Q: An exposed phenylalanine sits beside a row of basic side chains on a helix of this target, a PB1 domain-containing protein from Mesangiospermae. The binder is a 69-residue minibinder.

Target: MAGNKIIAICQLGGEFETGEDGSLSYKGGDAHAIDVDDQMKFNDFKTEVAEMFNCSFNTVSLKYFLPGNKKTLITISNDKDLQRMIKFNRDSVTTDVFVILEEIVERDVSNMPASR

Starting binder: SGEERERDRRKAERAMRELRALLRRFLKDDGDGSPRRFEIFFEGRVFPVAVTRETIDEGLERLKRRMLQ

This is the structural model for those sequences.
């Protein structure tokens, strides 16, 4: 029937700052809203983010605050992570999702991994 | 100083209590035993943590000790 739906306010290009109470806030950057429901797959969500910010799918890392704790970031890496985010933010209209561009570590098919 | 150290300890203990309650809810149905990774920001530092529902208490106690070093 009707499923859970939230609005992910995806943000890139800003900086985290520590407030007087120790909580993080995100300052600056650009924001785009993406509707996320309990039928959305992680790769589709990540693709939409990459397209909105005109960046490479492989460089995108997605993080959000543990609800109720602006001192803890949780990485979204798969379908289960995405649905958990929706579940824990279902009473909120929106949640902030931070887009972190990470260096691409190309997986070498040889026996000599570059990053290990 | 001893006053700053005690204040830092109280802050860390409060942070651990709040985090414990939230992680227990967050991991309630996470029964496959795979650790879940978090990045915790405390006093300008970042602490990566990996816990399961069963290891929350041990993981947070270890985290608290790291935060106070």

How do they meet?

A: The structures and binding effects are all computed, not measured, and may be mistaken. The binder's first strand pairs with a target strand, through backbone hydrogen bonds from binder E39 and F41 to target L73 and K71. The binder's first helix lays L22 against target loop residue L66, and F26 against that phenylalanine, F88. A binder loop faces the target's basic K80 and R84. Each candidate is compared with the template, the best design so far.

Q: What does E39K do to the starting binder?

A: Binder E39 forms a salt bridge with target K63, alongside its backbone bond. The candidate underperforms in silico and is set aside. No reliable bound arrangement emerges, plausibly because lysine replaces attraction to K63 with repulsion just where the strands pair.

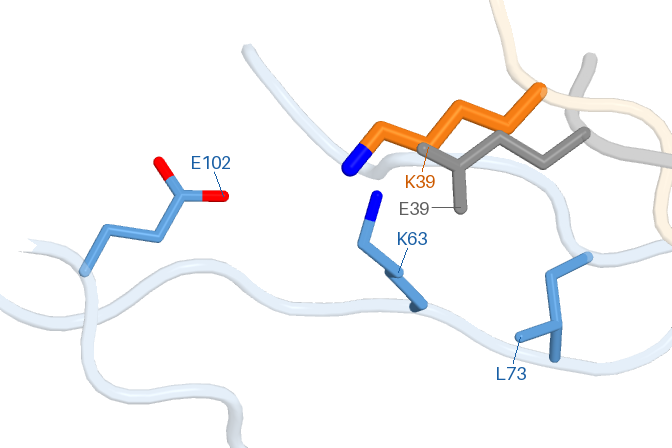
E39K overlaid on the earlier pose, with the old side chain gray, the new one orange, and target K63, L73 and E102 blue. Each close-up shows one of several predicted models, with close polar atoms joined by dashes; the text follows the consensus of the predictions, so the two can differ.

Q: And R37L, on the same strand?

A: Binder R37 only grazes target T75. The prediction is essentially unchanged, so the template stays. Leucine brushes target L73, I74 and T75, which suggests that neither side chain contributes much here.

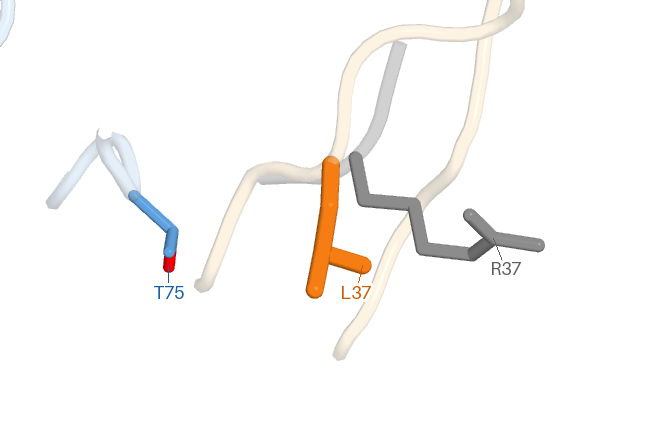
R37L beside target T75.

Q: What about D30L with F38Y?

A: In the binder's loop, D30 makes salt bridges with target K80 and R84, while strand residue F38 rests on target T72 and I74. The pair is a predicted loss. The binder cannot be placed with confidence. Losing the salt bridges or forcing a hydroxyl into a packed spot could be responsible, but the effects cannot be separated.

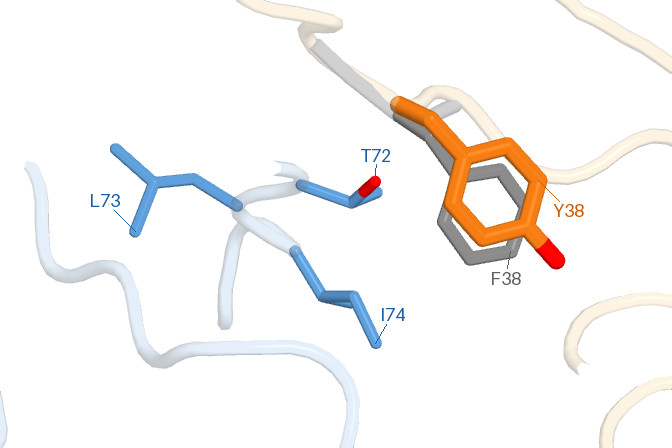
F38Y with target T72, L73 and I74.

Q: How does L22N fare?

A: Binder L22 leans on target L66 from the first helix. This candidate comes out about level in silico and is not kept. Asparagine still meets L66 and adds a hydrogen bond to target N69, while binder F41 loses its packing against target K71. The new polar contact may offset the loss of hydrophobic surface.

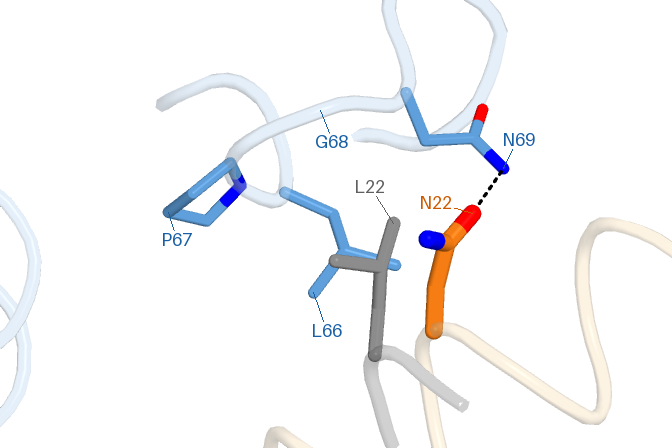
L22N with target L66, P67, G68 and N69.

Q: What happens with I40V?

A: Binder I40, in the pairing strand, lies against target T72. The mutation is expected to help, and it enters the template. Valine, one carbon smaller, only skims target K71 and T72, so the contacts do not explain the gain. Perhaps a smaller side chain that still favors strands lets the backbones settle together.

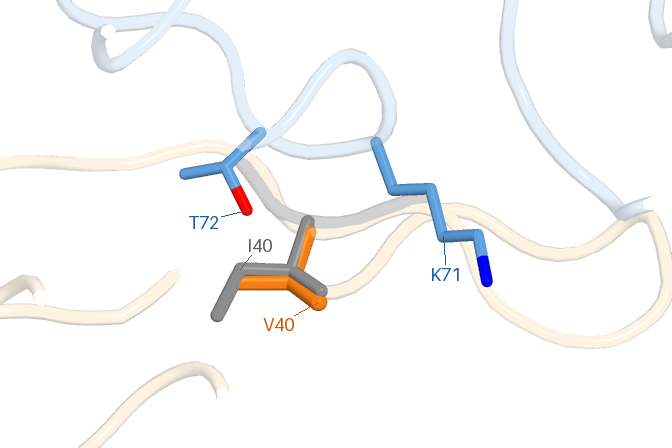
I40V with target K71 and T72.

Q: With V40 in place, what about R25L and L27K?

A: Both lie in the binder's first helix. In this template R25 has only a glancing contact with target F88, and L27 has no consistent partner. Together the mutations are expected to hurt. L25 settles on F88, K27 stays clear of the target, and binder R37 gains a backbone bond to target T75, but binder F26 loses target L66. That shift, or a lysine unsettling the binder's own fold, may outweigh the new contacts.

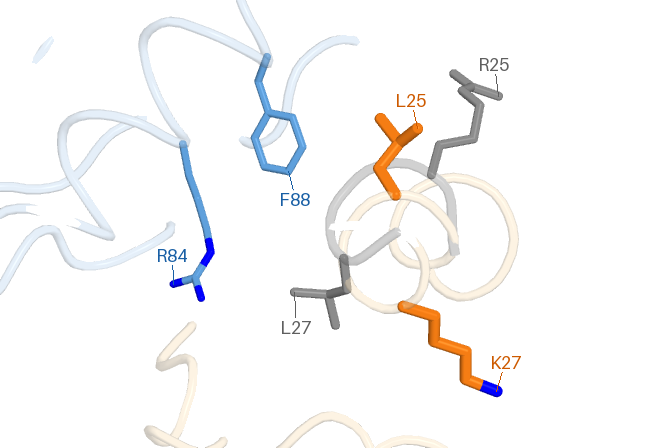
R25L and L27K with target R84 and F88.

Q: And S34I with K64Y?

A: Binder S34 is in the loop and binder K64 in the second helix, neither in steady contact with the target. The candidate outperforms the template in silico, and both mutations carry forward. Neither new side chain holds a target contact, but binder R37 gains a backbone hydrogen bond to target T75 and a hydrogen bond to target S77. The effect looks indirect and cannot be assigned to either mutation alone.

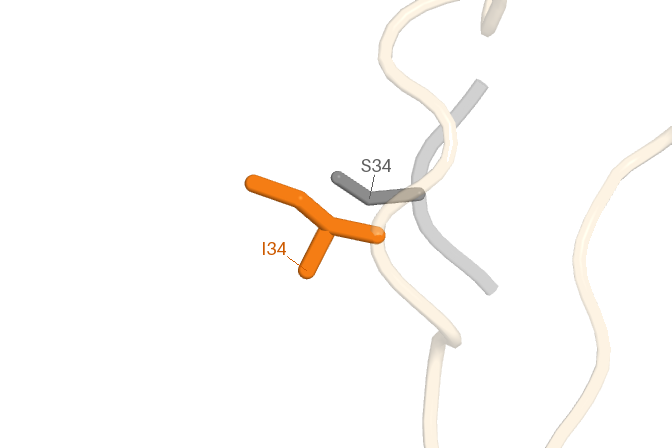
S34I, with no target residue near enough to draw.

Q: What does D32E do?

A: In the new template, binder loop residue D32 lies against target K80 and forms a salt bridge with it. The result is a predicted loss. Glutamate makes no lasting target contact, binder D30 stops packing against target R84, and binder R37 loses its backbone bond to target T75. Since the charge is the same, aspartate's shorter reach probably suits this loop.

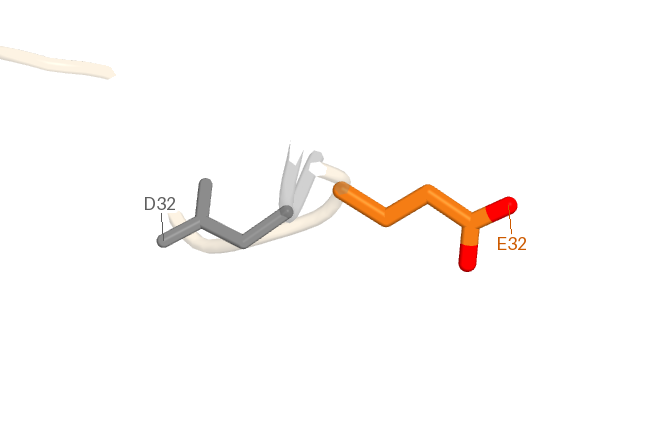
D32E with the old binder overlaid on the new pose and no target residue near enough to draw.

Q: How about F26W?

A: From the first helix, binder F26 nestles among the target's Y64, L66, I74, R84 and F88, with a backbone hydrogen bond to R84. The tryptophan candidate underperforms in silico. It keeps most of those neighbors but loses target Y64 and the hydrogen bond, and binder R37 lets go of target S77. The larger ring may sit less comfortably in this patch.

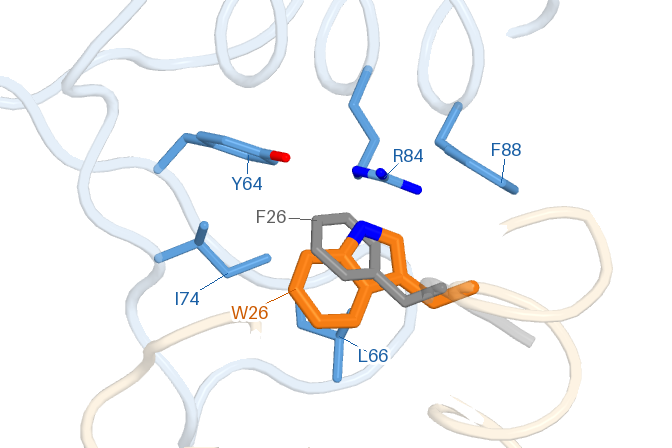
F26W among target Y64, L66, I74, R84 and F88.

Q: What comes of combining L27E and E39K?

A: Binder L27 now lightly touches target R84, and binder E39 still pairs with target K63 and L73. The predicted loss is large, with no dependable pose to inspect. E39K is unfavorable alone on the starting binder, so charge reversal is a likely contributor, though the share due to L27E is unknown.

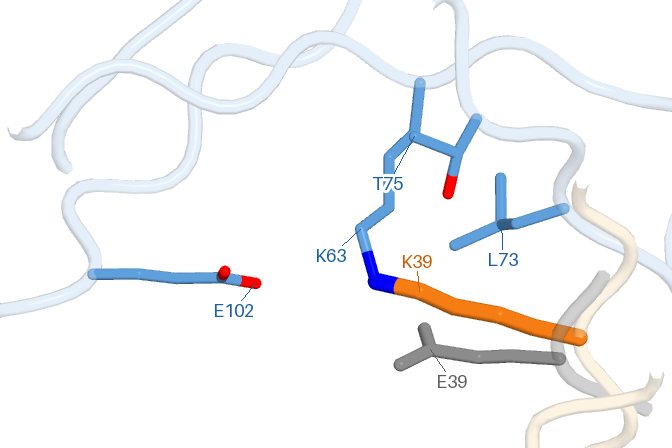
E39K overlaid on the earlier pose, with target K63, L73, T75 and E102.

Q: And D30W?

A: Binder D30 bridges to target K80 and R84 and also lies along R84. This mutation is expected to hurt badly. Tryptophan rests on target Q83 and R84, but the salt bridges disappear and binder F26 loses target Y64. Extra surface apparently cannot replace a negative charge facing this basic helix.

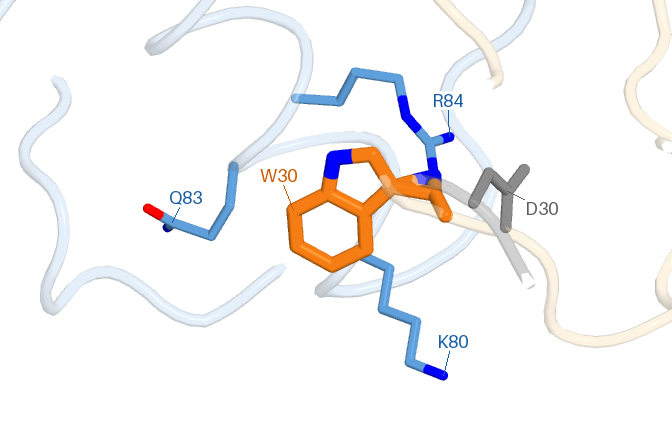
D30W with target K80, Q83 and R84.

Q: What about D32Q?

A: Binder D32 is the loop aspartate paired with target K80. The candidate underperforms by a wide margin in silico. Like glutamate, glutamine finds no stable partner, and it also gives up the charge. Together, the two variants suggest that both length and charge matter here.

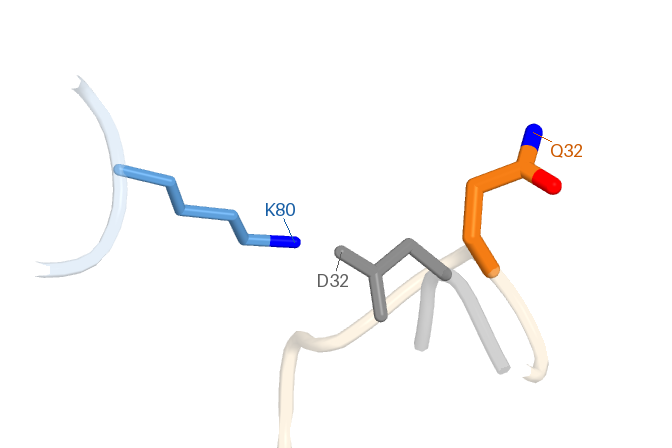
D32Q near target K80.

Q: How do L22Q and F26D fare together?

A: In this template binder L22 touches target L66 and N69, while binder F26 occupies the patch around target L66, I74 and F88. A large loss is predicted. Q22 retains only L66, D26 retains only F88, and binder D29 loses a salt bridge to target K87. Putting a carboxylate on a hydrophobic surface is the likelier cause, given that position 22 tolerates asparagine, but this candidate does not isolate it.

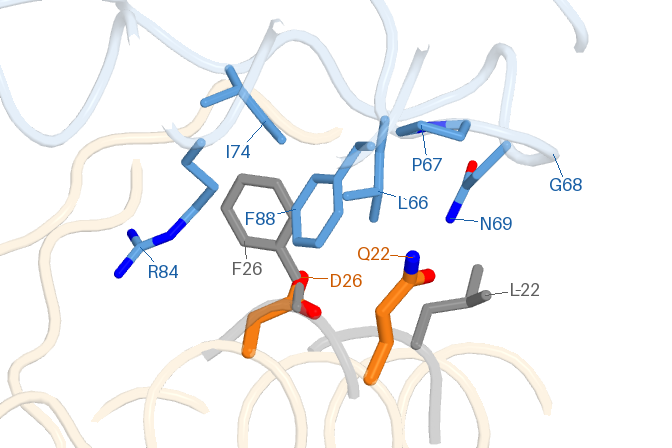
F26D and L22Q with target L66, P67, G68, N69, I74, R84 and F88.

Q: And L22F?

A: It replaces the same binder leucine against target L66 and N69, and is expected to hurt. The ring keeps those contacts and adds target G68. Elsewhere, binder F26 loses target Y64, binder D30 its packing on target R84, and binder R37 its bond to target S77. Bulk against the target's loop may nudge the rest of the interface out of place.

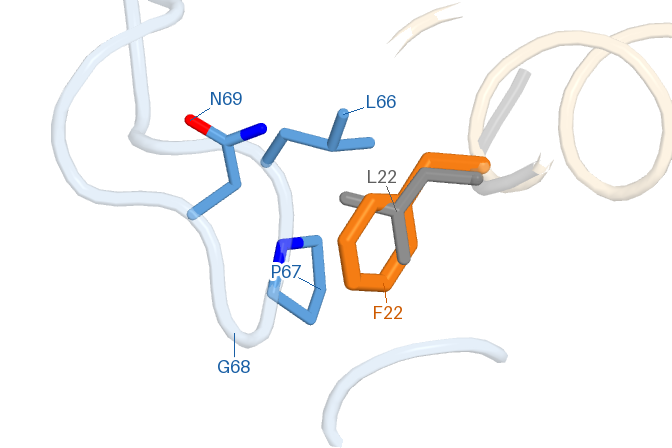
L22F with target L66, P67, G68 and N69.

Q: What happens with F38R?

A: Binder F38, in the pairing strand, lays its ring on target T72 and I74. The candidate underperforms severely in silico, and the template stays as it is. No trustworthy complex emerges, so there are no new contacts to read. A flexible, charged arginine is probably a poor substitute for a ring covering this largely nonpolar spot, and it adds positive charge near an already basic face of the target.

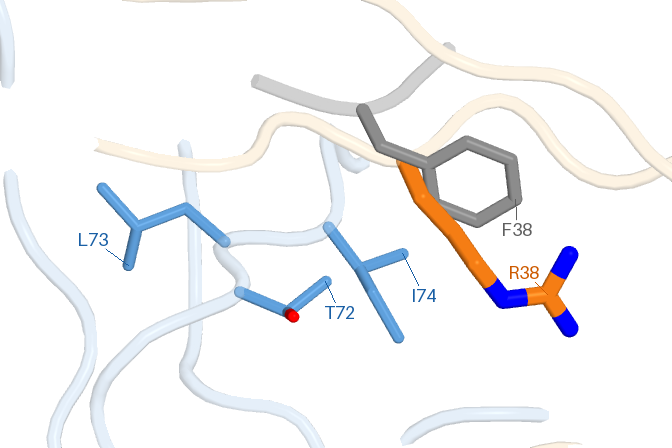
F38R with target T72, L73 and I74.

Q: What does R36L do?

A: Binder R36, on the first strand, forms a salt bridge with target D81 but sits close to the positive charges of target K80 and R84. The mutation is a large predicted gain and is kept. Leucine packs against target I74, R84 and F88. Binder D32 gains a salt bridge to R84, and binder I34 now rests on K80. Binder F26 shifts to target P67, leaving target Y64, I74 and R84. Leucine probably both relieves repulsion and covers hydrophobic surface, letting the acidic loop draw closer.

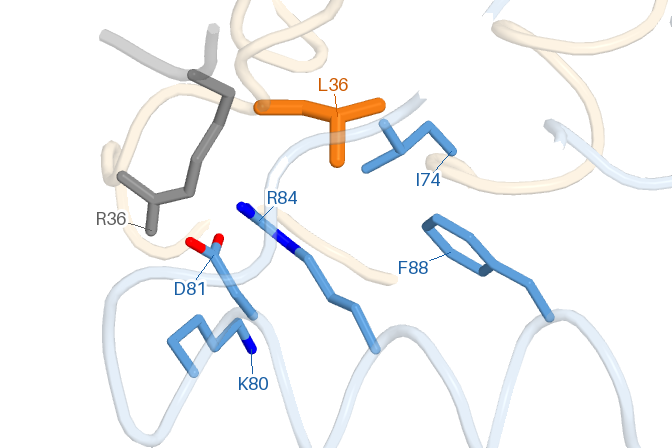
R36L with target I74, K80, D81, R84 and F88.

Q: Which design comes out best overall?

A: It is the candidate carrying S34I, R36L, I40V and K64Y. It far outperforms the starting binder in silico, and its interface is predicted with confidence.

Final binder: SGEERERDRRKAERAMRELRALLRRFLKDDGDGIPLRFEVFFEGRVFPVAVTRETIDEGLERLYRRMLQ

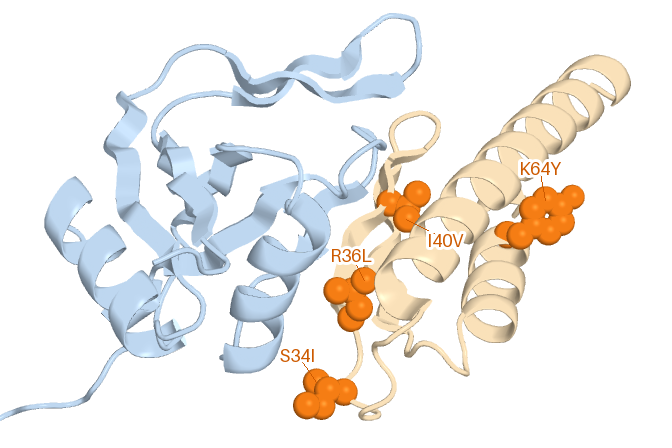
The whole final complex, with the target pale blue, the binder pale orange, and the side chains that differ from the start as orange spheres.

Q: What, then, does this target want from a binder?

A: The predictions favor a binder strand that pairs with the target's, with the backbones of binder R37, E39 and F41 bonded to target T75, L73 and K71. Along that strand they favor phenylalanine at 38 over target T72 and I74, an acid at 39 facing target K63, and valine over isoleucine at 40. Binder F41 also covers target L24 and L73, though no candidate varies it.

The hydrophobic patch of target L66, I74 and F88 is best served in these models by phenylalanine at binder position 26 and leucine at 36, with a modestly sized side chain at 22. Target K80 and R84 call for short acidic side chains, the aspartates at binder positions 30 and 32. Binder I34 and Y64 are supported only as a pair.

The predictions argue against positive charge at binder positions 36, 38 and 39, against removing either loop charge or lengthening the side chain at 32, and against bulkier aromatic side chains at 22 and 26.